The target was a PadR family transcriptional regulator from Alphaproteobacteria, or possibly one domain of it: MKRPVRITHSLVSLLDALSGAPAQWWHGYDLSKETGLKAGTLYPLLSRLESMGLLEARWSAPQANGRPPRHLYRLTSDGRVFVRDLIATSGAVRAT

The starting binder was a nanobody, numbered here sequentially along its chain: QVQLVESGGGLVQAGGSLRLSCAASGYIGSFDVMGWYRQAPGKERELVAGIFIFGGNTYYADSVKGRFTISRDNAKNTVYLQMNSLKPEDTAVYYCAALDLMDPSYSYWGQGTQVTVSS

A model of the two together, with the target as the first chain:
């Protein structure tokens, strides 16, 4: 099976965090805190998942206090299927 | 080293329920997911349900969604599969697994428990 992204501990940690509340939108800071991933690892992964259609990003609503909006992230339905299929294919590999 | 022991299988009439248990001996914190898989005669082994060990998030095969529930008792190091509204097509050997998603060759498997659903 050909995978468009390498399965690493960083990716698994990020997918676990994103799975926690499928309707929830996550700030990048909250994902960094939840996963322990630093910006140099986290944001390239988020960008790659978005480019694959597995993650969607949007800007937060502007606030009355004038602060700029922030990027929010959430798994798409395709993203949830990707995680399920990863689990499924992992169980197809023989233990050696 | 981890050992997984399934229990709770058996013969049940269609529409009935069973609860499978998977007791893990040893440390499972190095794995990503505990999962249930099943294999019917002449078919490939397929995912039934999975639960992330640290996040607790669950995933299900479409064929069992709404009927089966995976859960975990952290205090007993045990994963459960509650199987409701059973159908004859659910007949299979059910396997518990502790999965390493990065390198599945490090995953551990139980011996399996037979579930037979009669019409």
């Amino acid at each position: 099976m050909k995978r468009p992204v390498r399965i690493t501990h960083s990716l698994v940690s990020l997918l676990d965090a994103l799975s926690g509340a499928p309707a929830q939108w996550w700030h990048g800071y909250d994902l960094s805190k939840e996963t322990g991933l630093k910006a140099g690892t986290l944001y390239p992964l988020l960008s790659r998942l978005e480019s694959m259609g597995l993650l969607e990003a949007r800007w937060s609503a502007p606030q009355a206090n004038g602060r700029p909006p922030r990027h929010l992230y959430r798994l798409t339905s395709d993203g949830r299927v990707f995680v399920r299929d990863l689990i499924a294919t992992s169980g197809a590999v023989r233990a050696t | 080293q981890v050992q997984l022991v399934e229990s709770g299988g058996g013969l049940v009439q269609a529409g009935g329920s069973l609860r499978l248990s998977c007791a893990a001996s040893g440390y499972i914190g190095s794995f990503d997911v505990m999962g249930w898989y099943r294999q019917a005669p002449g078919k490939e082994r397929e995912l039934v349900a999975g639960i992330f060990i640290f996040g607790g998030n669950t995933y299900y095969a479409d064929s069992v969604k709404g009927r089966f529930t995976i859960s975990r008792d952290n205090a007993k190091n045990t994963v459960y599969l509650q199987m409701n509204s059973l159908k004859p097509e659910d007949t299979a050997v059910y396997y518990c697994a502790a999965l390493d998603l990065m390198d599945p060759s490090y995953s551990y498997w139980g011996q399996g428990t037979q579930v037979t659903v009669s019409s």

The site was largely helical, comprising target residues T8 to G20 and R80 to V93. The nanobody met it with all three CDR loops and with framework residues including Y37, R45 and L47. All structures and effects on binding were computed from modelled interfaces, and none was measured.

Following Y59E+L101W, predicted binding was greatly reduced. In CDR2, Y59 had hydrogen-bonded to target S19 and lain against R80, V83, R84 and I87, while L101 in CDR3 had touched target V12, L86 and I87. The candidate could not be placed reliably. Either charge or bulk may have disturbed these largely nonpolar contacts.

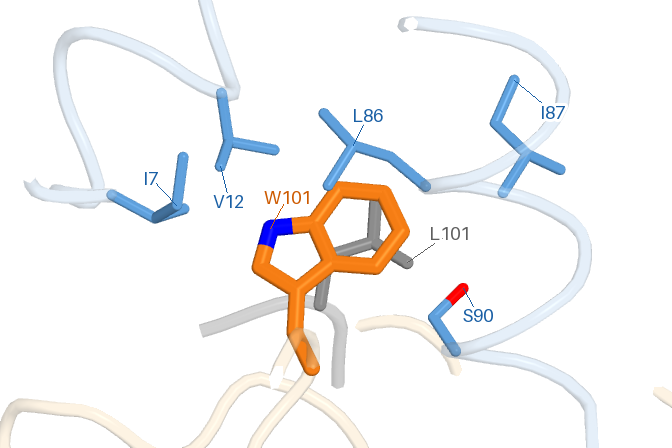
L101W near target V12, L86 and I87, with the old side chain gray, the new one orange and target residues blue. Here and below, any dashes link polar atoms that lie close in one sampled model; a bond that most other predictions lack is treated as absent in the text.

With M102F, the expected affinity fell. This CDR3 methionine had rested on target T8 and H9, and phenylalanine reached I7 as well. The added contact brought no benefit, perhaps because a rigid ring adapted less readily than methionine.

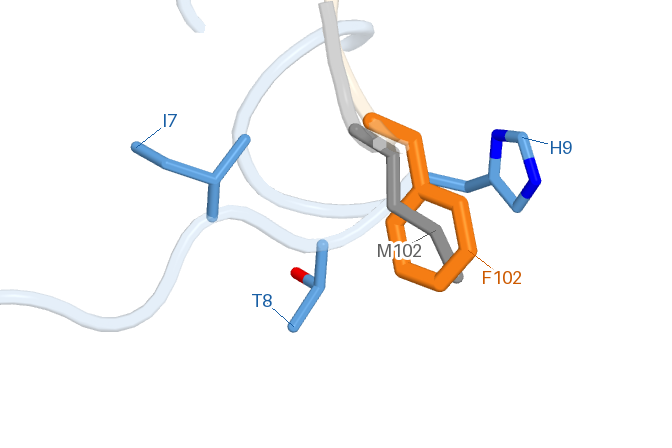
M102F beside target I7, T8 and H9.

The computed effect of V33L+S107T was strongly unfavorable. V33 in CDR1 had touched target I87, whereas S107 in CDR3 had no consistent partner. Leucine may have crowded I87, but no dependable model emerged, and the replacements could not be separated.

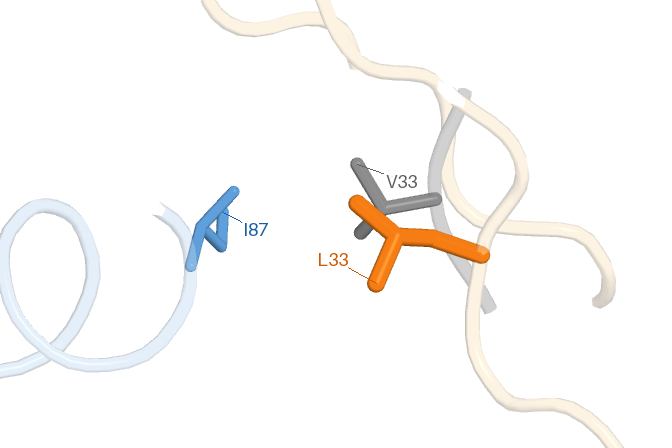
V33L beside target I87.

After F52H, modelled binding was much weaker. The CDR2 phenylalanine had lain against target D16 and V83. Although the new binding position was uncertain, this single replacement suggested that a smaller, more polar ring was a poor substitute against the valine.

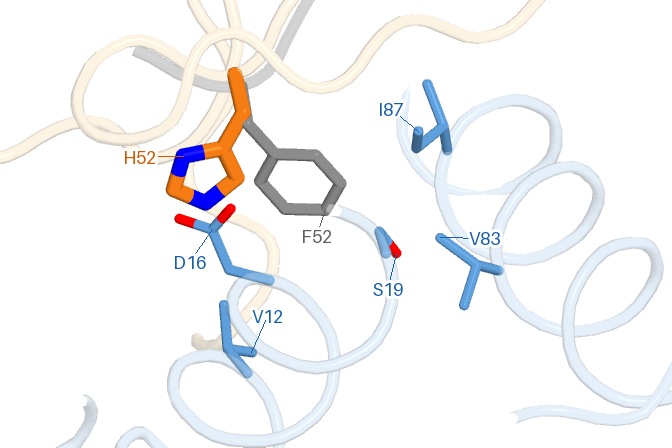
F52H, overlaid on the earlier pose, near target D16, V83 and I87.

P104G lowered the predicted affinity. Proline in CDR3 had rested on target S90 and V93, which glycine only grazed. Removing the ring probably cost nonpolar contact and may also have loosened the loop.

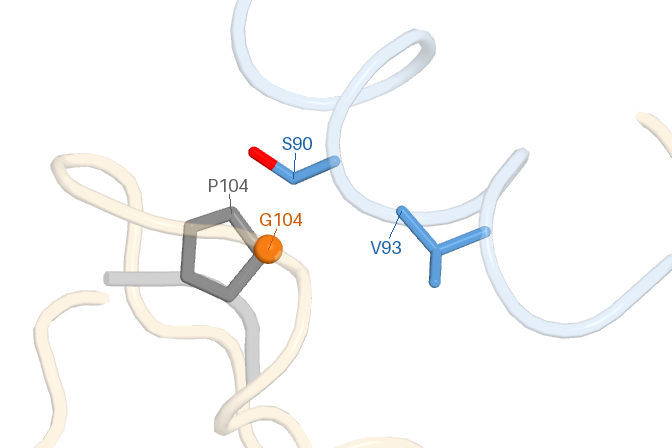
P104G beside target S90 and V93.

For N57K+L101I, the predicted effect was severely adverse. N57 in CDR2 had hydrogen-bonded to the backbone and side chain of target D16 and touched S19 and G20. Lysine may have been too long there, or isoleucine wrongly branched for the target's V12, L86 and I87; the complex was too uncertain to tell.

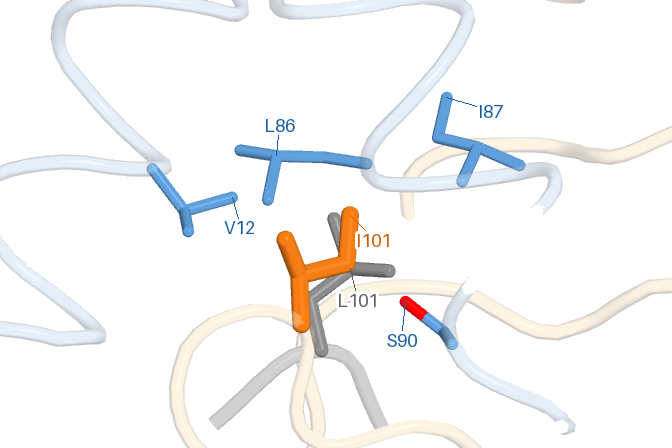
L101I near target V12, L86, I87 and S90.

Following M102L, computed binding was reduced. Leucine kept target T8 and H9 and added I7 and V12. As with phenylalanine, wider contact did not help, suggesting a preference for methionine's flexible, unbranched chain.

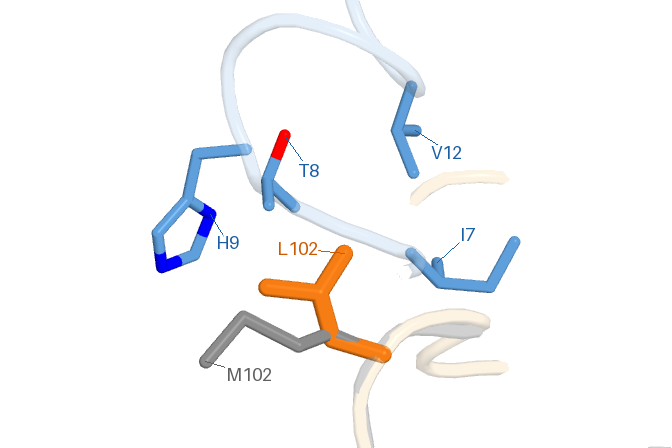
M102L beside target I7, T8, H9 and V12.

With D32E+Y59R, the expected affinity dropped sharply. D32 in CDR1 had touched target V12, and glutamate lengthened that side chain. Arginine at binder position 59 might have been repelled by target R80 and R84, although no trustworthy model was available to show this.

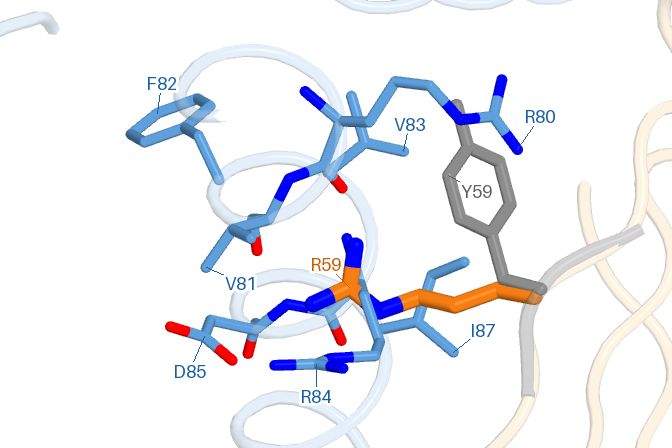
Y59R, overlaid on the earlier pose, near target R80, V83, R84 and I87.

The modelled effect of F54Y+S107M was highly unfavorable. F54 in CDR2 had only brushed target D16, and binder S107 had made no lasting contact. Both side chains grew and the binding position became uncertain, but such sparse starting contacts did not explain the loss.

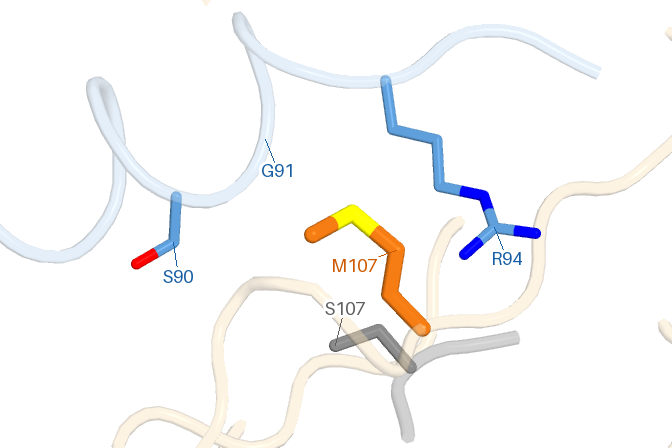
S107M near target S90, G91 and R94.

After Y59M+M102L, predicted binding was weaker. Methionine lacked the ring and hydroxyl with which Y59 had engaged the target, and the complex was poorly defined. Since M102L had been detrimental alone, the share due to Y59M remained unknown.

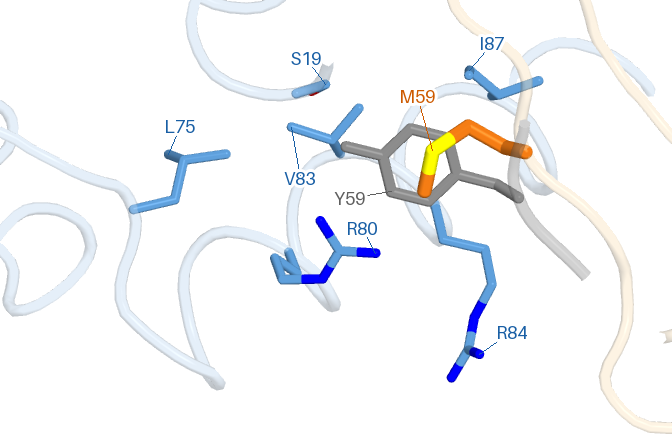
Y59M near target S19, R80, V83, R84 and I87.

N57Q+L101H lowered the computed affinity steeply. Glutamine lengthened the side chain that had bonded to target D16, while histidine brought polarity to a position facing V12, L86 and I87. Either could have been responsible, and no reliable placement was found.

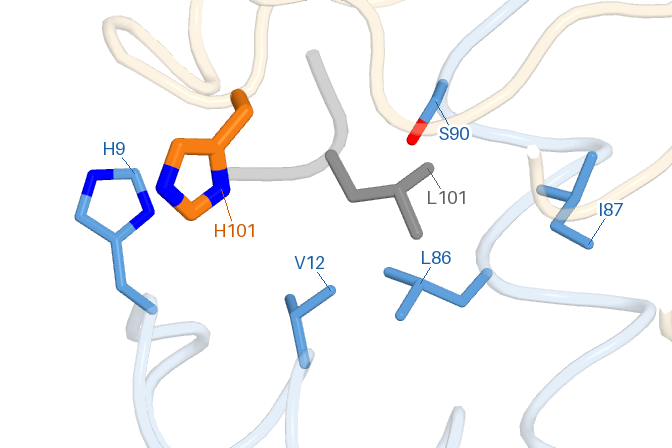
L101H, overlaid on the earlier pose, near target V12, L86 and I87.

The predicted effect of N57S+P104E was essentially neutral. Serine gave up the bonds to target D16 but still touched S19 and hydrogen-bonded to the G20 backbone. Glutamate kept target S90, lost V93 and formed a salt bridge with R3. The new polar contacts may have offset those lost, but the starting design remained the running best.

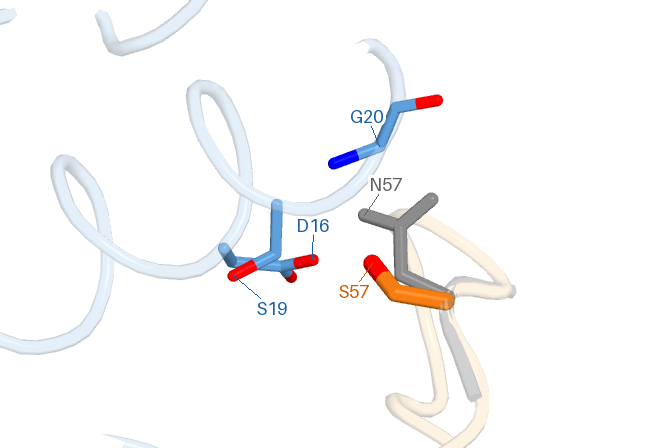
N57S beside target D16, S19 and G20.

Following F54G+S107N, modelled binding was enhanced. Glycine, like phenylalanine, only skimmed target D16, but asparagine hydrogen-bonded to both the backbone and side chain of target S90, plausibly through its longer reach. Binder Y37 and T58 gained hydrogen bonds to the G91 backbone and R80, respectively, while P104 left S90. Neither replacement could be credited alone, and both were carried forward in the new running best.

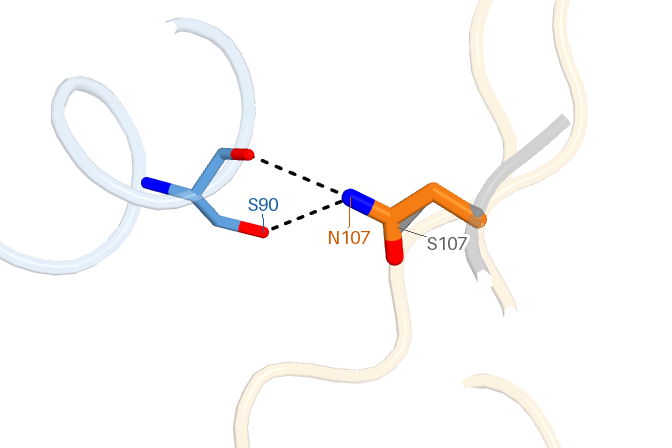
S107N beside target S90.

With V33F+Y59F, the expected affinity fell far below that of the running best. F33 still touched target I87, but F59, lacking a hydroxyl, lost the S19 hydrogen bond and the contacts with R80 and R84. Binder Y37 and R45 lost their bonds to the G91 backbone, and binder K65 approached the like-charged R84. Added bulk or the missing hydroxyl may have shifted the whole face.

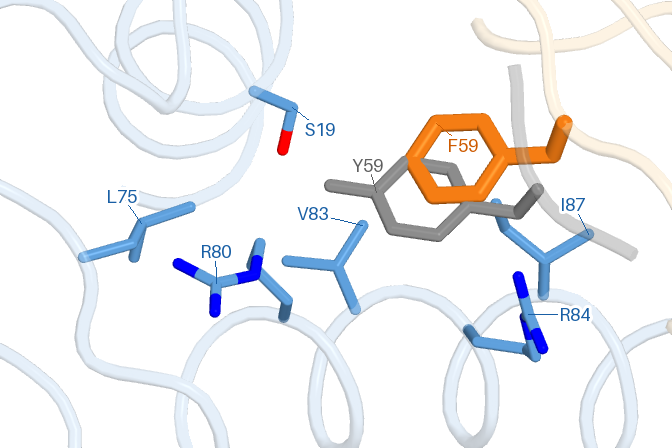
Y59F near target S19, R80, V83, R84 and I87.

The computed effect of N57L was strongly adverse. In the running best, N57 had bonded to the target D16 backbone and touched S19. Leucine kept S19 and reached P22, but its side chain could not hydrogen-bond. The bonds from binder R45 to G91 and T58 to R80 also vanished, suggesting a wider disturbance.

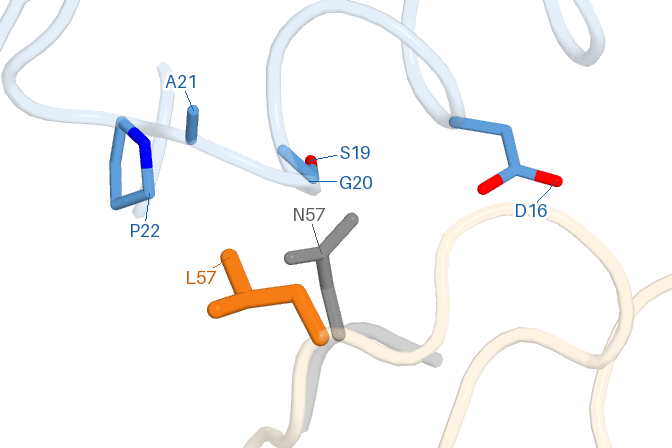
N57L near target D16, S19, G20 and P22.

After L101Q, predicted binding was greatly weakened. An amide replaced the leucine facing target V12, L86 and I87, and the complex could not be modelled with assurance. Made alone, this replacement gave the clearest evidence that the patch favored a nonpolar partner.

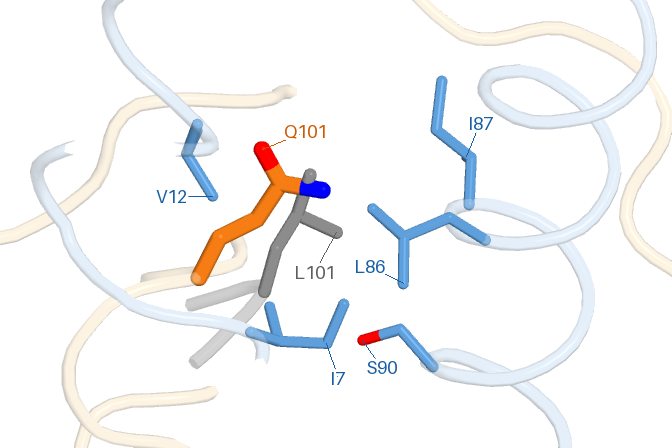
L101Q, overlaid on the earlier pose, near target V12, L86 and I87.

N57I cut the modelled affinity severely. Like leucine, isoleucine touched target S19 and P22 but lost the D16 backbone bond, and binder Y37, R45 and T58 lost hydrogen bonds too. Together with the tolerated serine candidate, this suggested a need for a compact hydrogen-bonding side chain.

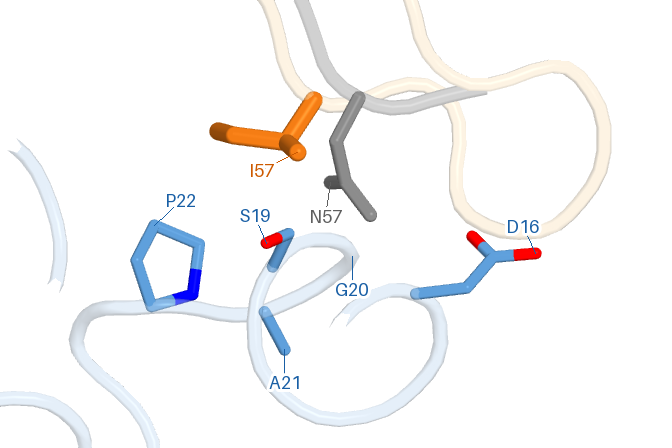
N57I near target D16, S19, G20 and P22.

For L99F+P104V, the expected effect was very unfavorable. In CDR3, L99 had lightly contacted target I87 and S90, and P104 had rested on V93. A bulky ring or the loss of proline's constraint may have reshaped the loop, but the model was too doubtful to decide.

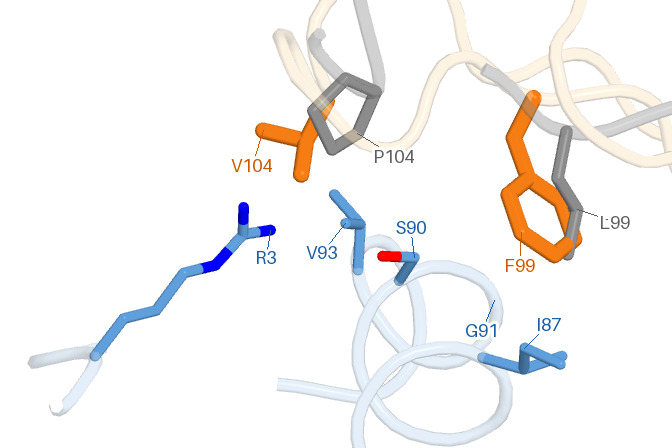
L99F+P104V near target I87, S90, G91 and V93.

Following Y106S, predicted binding was enhanced. Neither tyrosine nor serine at this CDR3 position held a persistent contact with the target. However, binder M102 gained target I7 and P104 regained S90, so the smaller side chain may have acted indirectly by letting the loop settle. The replacement was retained.

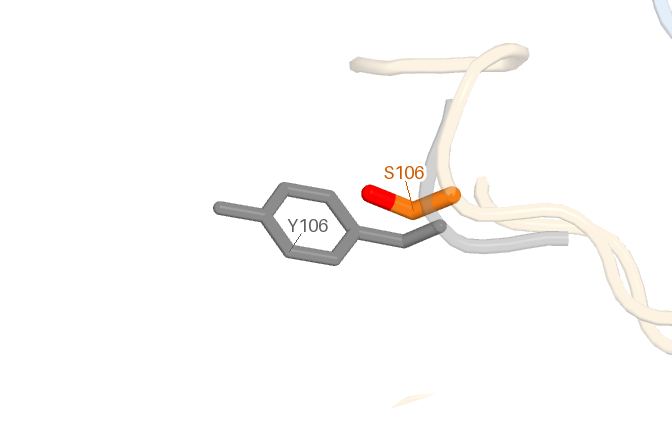
Y106S, with no target residue close enough to be drawn.

The best design overall thus carried F54G+Y106S+S107N. It was predicted to bind far better than the start, although its interface was modelled with only moderate confidence: QVQLVESGGGLVQAGGSLRLSCAASGYIGSFDVMGWYRQAPGKERELVAGIFIGGGNTYYADSVKGRFTISRDNAKNTVYLQMNSLKPEDTAVYYCAALDLMDPSSNYWGQGTQVTVSS

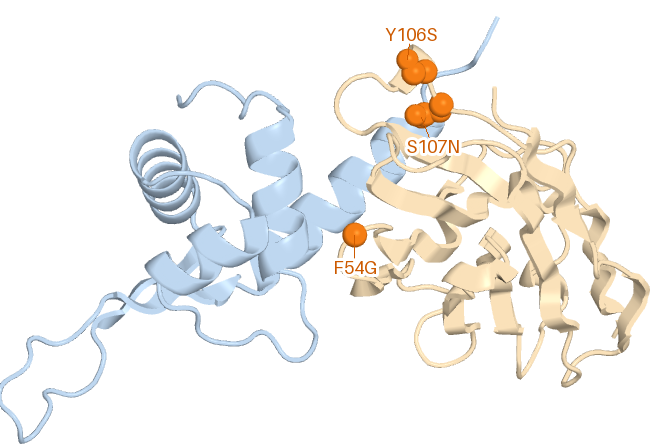
The final complex, with the target pale blue, the binder pale orange and side chains differing from the start as orange spheres.

Taken together, the predictions favored a nonpolar core on target V12, V83, L86 and I87, supplied by binder V33, L47, F52 and L101, with Y59 offering both a ring and a hydroxyl for S19. Around it, they favored a compact polar residue at binder position 57, flexible methionine at 102 and proline over glycine at 104. The best design also had asparagine at 107 bonding to target S90, small residues at 54 and 106, framework bonds from Y37 and R45 to the G91 backbone, and a salt bridge from D62 to target R84, although the framework was never varied. The predictions argued against polar replacements at binder positions 52 and 101, branched nonpolar ones at 57 and 102, and, less certainly because they came in pairs, enlarging V33 or replacing Y59.